User: The target is the small ribosomal subunit protein bS6 from Verrucomicrobiota. Where does this 87-residue minibinder sit on it?

Target: MTATASNYKATFILDTRGREESVDDLVEGLKAELASVGAEVTAVENIGRQDFVRTPDVKYTAGVYVQYDFTGSPETPAAVLEKLRLNKLVSHKMIQKA

Starting binder: SSKEEILESYVFFILDFLNSGLLKWALEFAESAQEFLREEFDDPEEAIRLVEKMGISRKTAEIIIKFLRGDKEITEESVKEFKKALQ

Computed backbone of the complex, before any changes:
Amino acid sequence: MTATASNYKATFILDTRGREESVDDLVEGLKAELASVGAEVTAVENIGRQDFVRTPDVKYTAGVYVQYDFTGSPETPAAVLEKLRLNKLVSHKMIQKA
Amino acid sequence: SSKEEILESYVFFILDFLNSGLLKWALEFAESAQEFLREEFDDPEEAIRLVEKMGISRKTAEIIIKFLRGDKEITEESVKEFKKALQ
């Protein structure tokens, strides 16, 4: 078995409409979700609330952008995306190798 | 994610960051997109058509892909010029 640690950057847009939790609480909860699939978060940046240039949903016009730096194996990004696939908090997601 | 979905995500994020004046992240994503496009899209016409499918005019899609595909080095100054070209 070959274990290779690689650096990744995840950019998420959070849909906070109708949620009681603070953004900080939501960000921390997502960190735990990432950890559950082997993504070791090394940094978090809250970019802030930004308007969308394009949205198919007229009632969803802005979200909270956050970035997570994490380490993991080459399989970890796919596991993160699968973990978040049905998570209604994360409306947009993209993972890049750092 | 397919290369088509990845390209759409790059364009979505880059345009949103530019619109919000967040040049640091616009630059970061443009650098990453340039590397991606060079590896995954030999034919720039294919990429242009995908951007058009996002509801972007042909002229604007050409400007986006010409910038991202990398005839110019991605710098803070070239990103600002790109933003002006989109206006």
């Amino acid at each position: 078995m070959t274990a290779t640690a690689s650096n990744y950057k995840a950019t998420f847009i959070l849909d906070t409409r109708g949620r009681e939790e603070s953004v900080d609480d939501l960000v921390e909860g997502l960190k735990a979700e990432l950890a559950s699939v082997g993504a070791e978060v090394t940094a978090v940046e809250n970019i802030g609330r930004q308007d969308f240039v394009r949205t198919p949903d007229v009632k969803y016009t802005a979200g909270v952008y956050v970035q997570y730096d994490f380490t993991g194996s080459p399989e970890t990004p796919a596991a993160v995306l699968e973990k978040l696939r049905l998570n209604k908090l994360v409306s947009h997601k993209m993972i890049q190798k750092a | 994610s397919s290369k088509e979905e990845i390209l759409e995500s790059y364009v979505f994020f880059i345009l949103d960051f530019l619109n919000s004046g967040l040049l640091k992240w616009a630059l970061e994503f443009a650098e990453s997109a340039q590397e991606f496009l060079r590896e995954e899209f030999d034919d720039p016409e294919e990429a242009i058509r995908l951007v058009e499918k996002m509801g972007i005019s042909r002229k604007t899609a050409e400007i986006i892909i010409k910038f991202l595909r990398g005839d110019k080095e991605i710098t803070e100054e070239s990103v600002k010029e790109f933003k002006k070209a989109l206006q």

Expert: Its first two helices lie across the target's strands, including Ile13, Ile47, Tyr65 and Met94, and reach the loop carrying target Val53. All structures and outcomes here are computed, not measured. Each candidate is compared with the template, the best design so far.

User: Does Y10F/F17L/S32A enhance binding?

Expert: No, predicted binding falls sharply, and no reliable pose emerges. In the template's first helix, Tyr10 touches target Met94, and Phe17 covers target Ile47 and Tyr65. Second-helix Ser32 hydrogen-bonds to target Gln96. The candidate removes two hydroxyls and a ring, and any of these losses could matter.

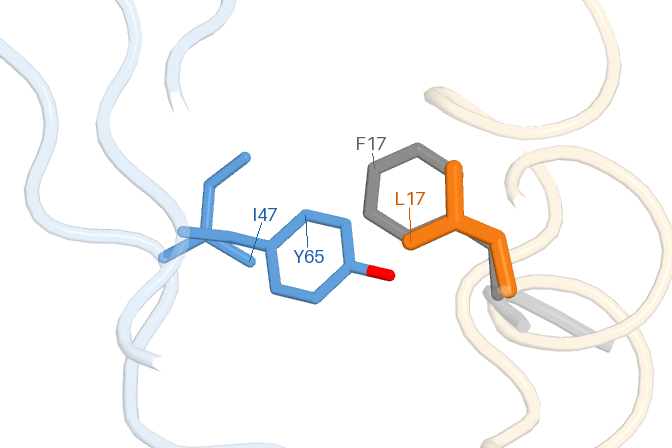
F17L near target Ile47 and Tyr65, with the old side chain gray, the new one orange and target residues blue. These views use one predicted model apiece and draw its polar contacts as dashes; the text goes by what most predictions agree on, which may be fewer bonds.

User: Does Y10E/S20D/F29E confer improved recognition?

Expert: No, modelled recognition is far worse, with no dependable placement. Binder Tyr10 and second-helix Phe29 both rest on target Met94, a greasy surface that plausibly suits carboxylates poorly. Binder Ser20's hydrogen bond to target Gln50 is also at stake.

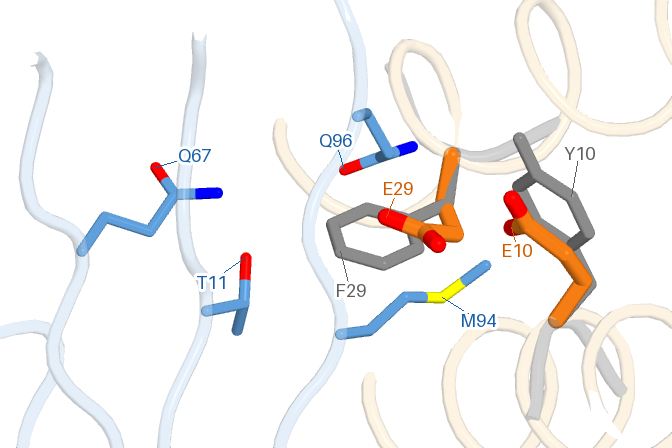
F29E and Y10E laid onto the earlier pose, near target Thr11, Met94 and Gln96.

User: Could Y10F/F12R/L22P weaken the interaction?

Expert: Yes, it likely weakens it greatly, leaving the pose uncertain. Besides losing Tyr10's hydroxyl, the binder swaps Phe12, which meets target Ile13, Phe52 and His92, for a charged residue. Proline may also distort the binder's loop where Leu22 touches target Gln50.

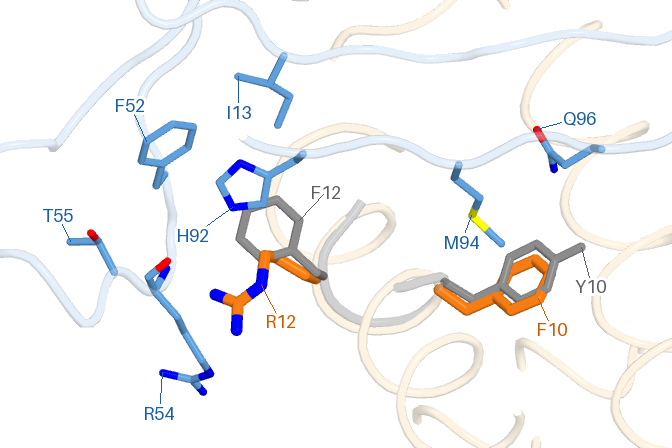
F12R and Y10F laid onto the earlier pose, near target Ile13, Phe52, His92 and Met94.

User: Hypothetically, would Y10L make the binder worse or better?

Expert: Much worse, in the prediction. This substitution alone leaves no convincing pose. Leucine is hydrophobic enough for target Met94, so tyrosine's shape or hydroxyl may matter, although that contact does not reveal why.

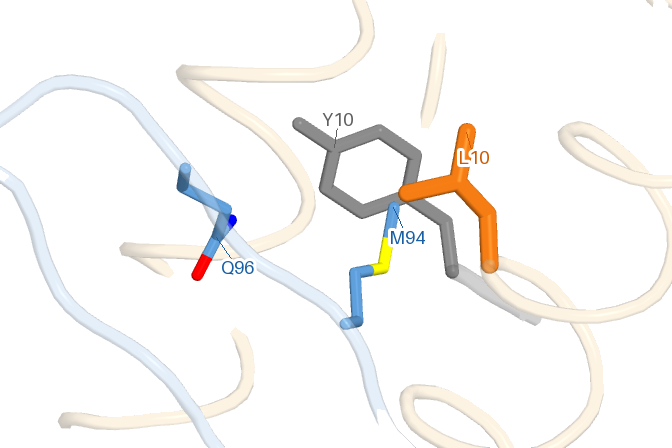
Y10L beside target Met94 and Gln96.

User: True or false: F13D/L22K/E28R makes it a weaker binder.

Expert: True, it is predicted to be far weaker and cannot be placed reliably. Binder Phe13 nestles among target Thr11, Ile13, Tyr65 and Met94, where burying aspartate is probably costly. Binder Leu22 also becomes charged, and reversing second-helix Glu28's charge forfeits its salt bridge to target Lys9.

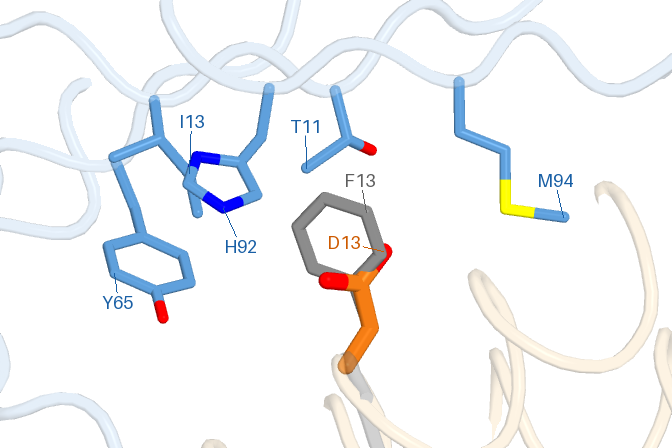
F13D laid onto the earlier pose, among target Thr11, Ile13, Tyr65 and Met94.

User: Predict the outcome of N19Y/W25Y/F29M on complex formation.

Expert: It is predicted to be favoured, and this candidate becomes the template. Binder Tyr19 keeps asparagine's contact with target Val53. In the second helix, Tyr25 still lies on target Glu45 and Ile47, but hydrogen-bonds to Glu45 where tryptophan bonded to Gln67. Binder Met29 retains target Met94, while binder Ser20 and Ser32 lose their hydrogen bonds. The tyrosine hydroxyl suits a carboxylate partner, but no substitution can take sole credit.

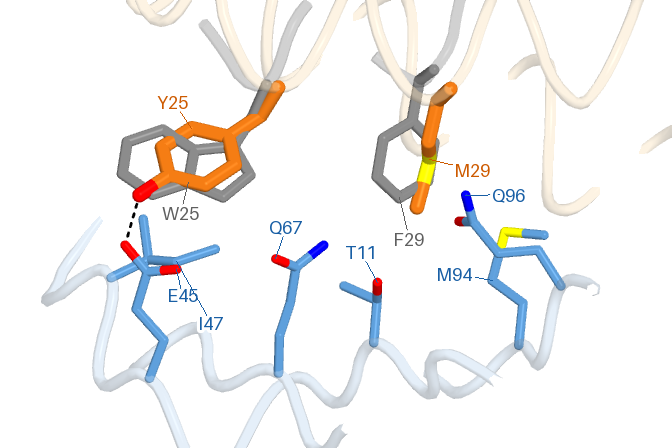
W25Y and F29M near target Glu45, Ile47, Gln67 and Met94.

User: Does S32E enhance binding?

Expert: No, computed binding drops sharply. Binder Ser32 touches target Gln96, and glutamate keeps that contact and adds a hydrogen bond. The contacts do not explain the loss.

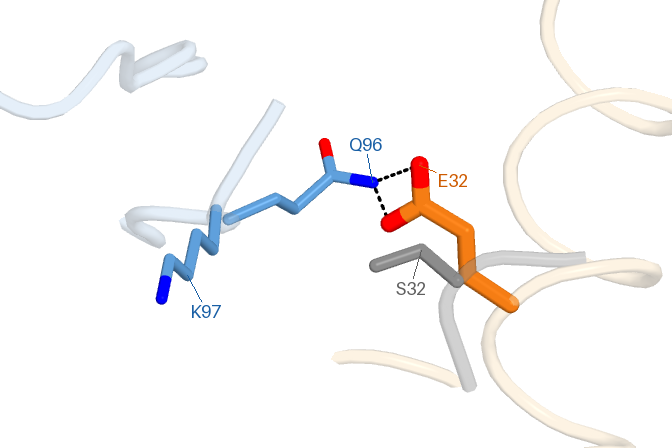
S32E beside target Gln96 and Lys97.

User: Does Y10I/D16L/F17M confer improved recognition?

Expert: No, predicted recognition worsens. Binder Ile10 still touches target Met94, but first-helix Leu16 cannot make aspartate's hydrogen bonds to target Tyr65 and the Val53 backbone. Binder Met17 keeps target Tyr65 while losing Thr11 and Ile47. Lost polar anchoring and thinner packing may both contribute.

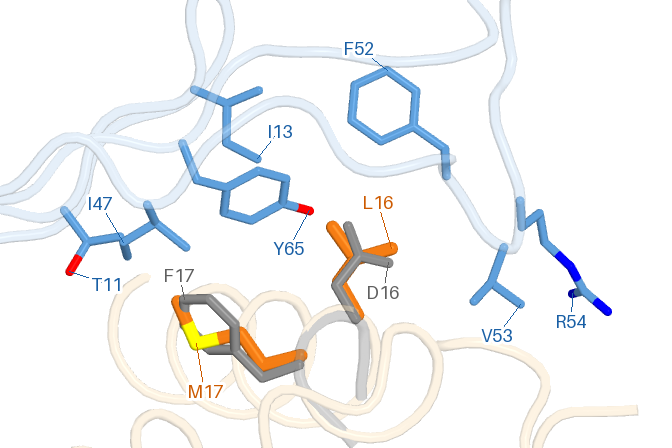
D16L and F17M near target Ile47, Phe52, Val53 and Tyr65.

User: Could S9T weaken the interaction?

Expert: Unlikely; the prediction is that it strengthens it, so Thr9 joins the template. Like serine, this first-helix residue touches target Met94, and its extra methyl may fit that nonpolar neighbour better. Elsewhere, binder Phe12 gains contact with target Phe52, and binder Glu28 gains a backbone hydrogen bond with target Gln96.

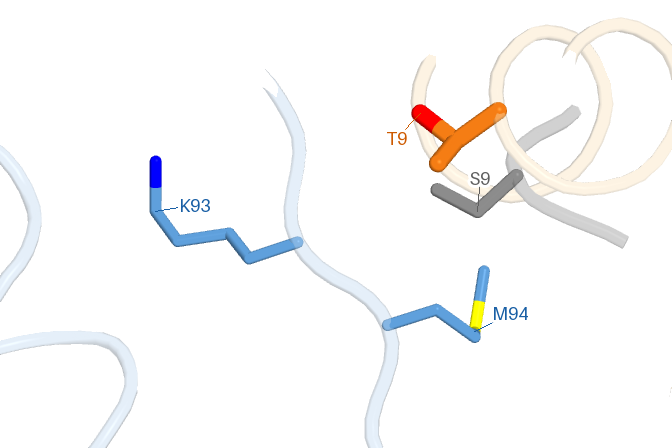
S9T beside target Lys93 and Met94.

User: Would D16Y/Y19V/M29H make the binder worse or better?

Expert: Far worse, as modelled, with no trustworthy pose. A bulky ring replaces binder Asp16 and may disrupt its hydrogen bonds. Binder position 19 shrinks beside target Val53, and position 29 turns more polar beside target Met94. Their effects cannot be separated.

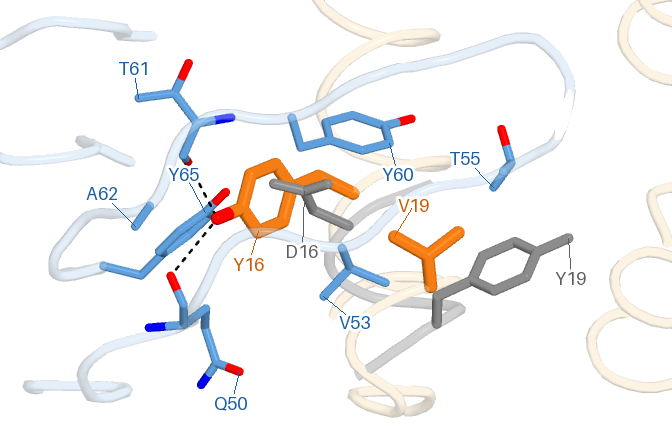
D16Y and Y19V near target Gln50, Val53 and Tyr65.

User: True or false: I6T makes it a weaker binder.

Expert: False; predicted binding barely shifts, and the template stays. Early in the binder's first helix, either side chain only grazes target Met94, which probably explains the tolerance.

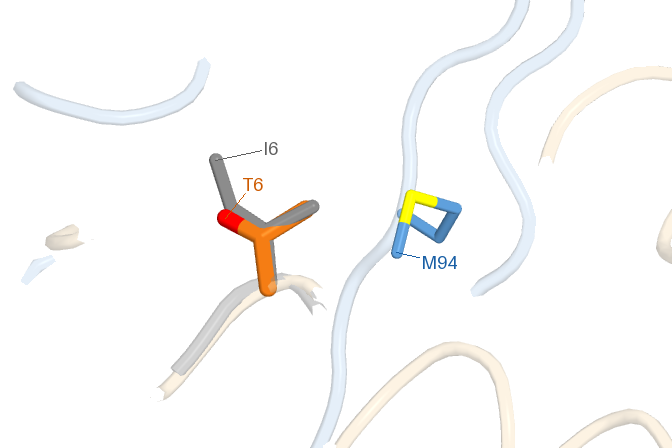
I6T near target Met94.

User: What is the outlook for complex formation with Y19H/Y25Q/I56M?

Expert: It is predicted to be about unchanged, so the template stands. Binder His19 keeps target Val53, and Met56, in a binder loop, keeps target Arg54. Binder Gln25 loses the hydrogen bond to target Glu45 and most of its packing, suggesting that the ring there is dispensable in this combination.

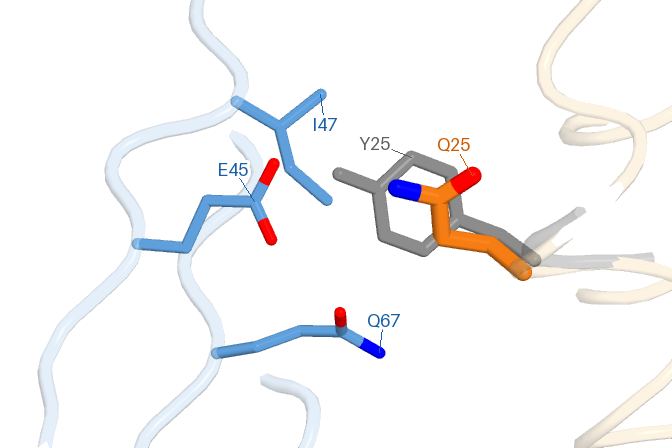
Y25Q near target Glu45, Ile47 and Gln67.

User: Does L15M/L22M/E28L enhance binding?

Expert: No, expected binding is about the same, and none is kept. First-helix Met15 reaches target Val53 and Arg54, where leucine only brushed Val53. Binder Met22 moves from target Gln50 to Ile47, and binder Leu28 adds packing on target Lys9 and Gln96. Lost contacts with the target loop may offset these gains.

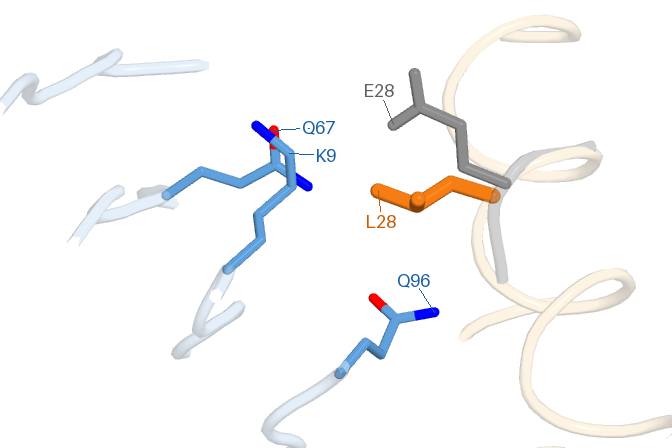
E28L near target Lys9, Gln67 and Gln96.

User: Does F12M/Y25H/E28D confer improved recognition?

Expert: No, modelled recognition is essentially unaffected, leaving the template in place. Binder Met12 loses target Ile13 but keeps Phe52 and His92, and binder His25 preserves the hydrogen bond to target Glu45. The shorter binder Asp28 scarcely reaches target Gln96, apparently at little cost.

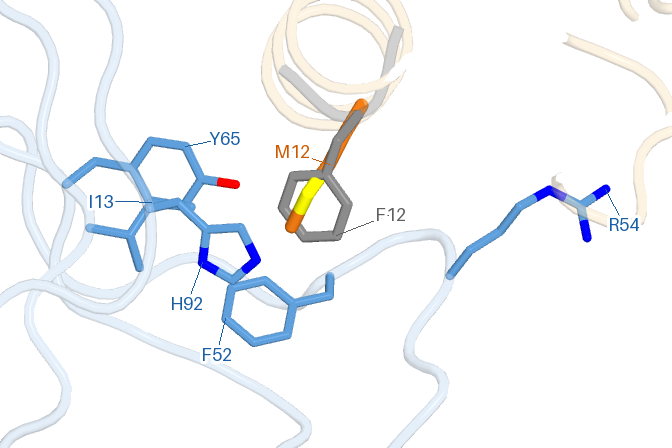
F12M near target Ile13, Phe52 and His92.

User: Could Y10Q/F12M/I56R weaken the interaction?

Expert: Yes, it likely does. Binder Gln10 still meets target Met94, Met12 keeps only target His92, and binder Arg56 puts a positive charge beside target Arg54. Since F12M is tolerated in the previous candidate, repulsion or the missing tyrosine seems the likelier cause.

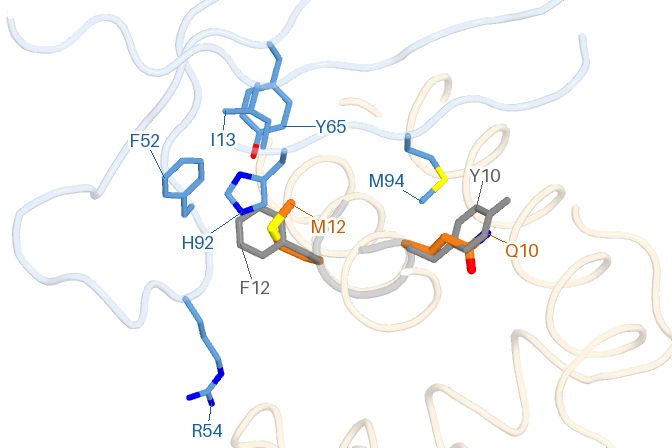
F12M and Y10Q near target Ile13, Phe52, His92 and Met94.

User: Hypothetically, would D16R/L22F/Q34R make the binder worse or better?

Expert: Better, by prediction, and it becomes the template. The pose shifts, and binder Arg16 gives up aspartate's hold on target Val53 for a salt bridge to Asp57 and hydrogen bonds to Thr55, Thr61 and the Lys59 backbone. Binder Phe22 leaves target Gln50 to cover Ile47, Gly48 and Tyr65, while binder Leu15 and Tyr19 gain target Thr55. Second-helix position 34 makes no lasting contact with either side chain. Arginine's reach and the ring's breadth plausibly help, though neither is tested alone.

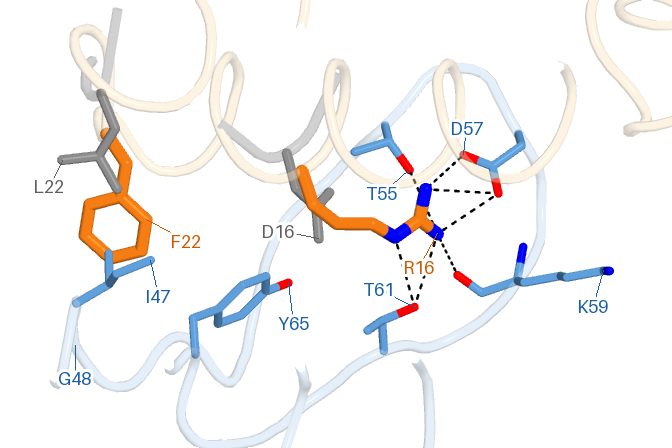
D16R and L22F near target Ile47, Thr55, Asp57, Thr61 and Tyr65.

User: Which design is best overall?

Expert: That last candidate, carrying S9T/D16R/N19Y/L22F/W25Y/F29M/Q34R. It is predicted to bind far better than the start, with a confidently modelled interface.

Final binder: SSKEEILETYVFFILRFLYSGFLKYALEMAESAREFLREEFDDPEEAIRLVEKMGISRKTAEIIIKFLRGDKEITEESVKEFKKALQ

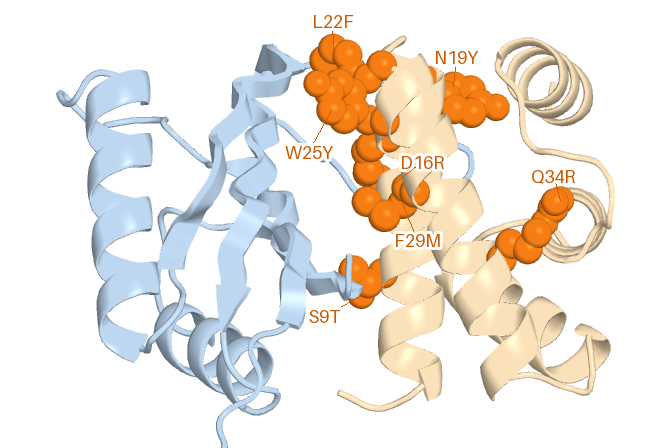
The final complex, with the target pale blue, the binder pale orange and side chains that differ from the start as orange spheres.

User: What does this target want from a binder?

Expert: The predictions favor a largely nonpolar face over the target's strands. Binder Phe12, Phe13, Phe17 and Phe22 together cover target Ile13, Ile47, Tyr65 and His92, while binder Thr9, Tyr10 and Met29 surround target Met94. Threonine beats serine at position 9, and every candidate replacing Tyr10 fares worse.

At the target's loop, they favor a hydrogen-bonding side chain at binder position 16, with the best design's arginine reaching target Asp57, and Leu15 and Tyr19 packing alongside. Binder Tyr25 pairs with target Glu45, though positions 6, 19, 25 and 28 appear tolerant.

They disfavor leucine at binder position 10 and glutamate at 32. Less certainly, because these come in combinations, they argue against charges on the nonpolar face, leucine or tyrosine at 16, and a positive charge beside target Arg54.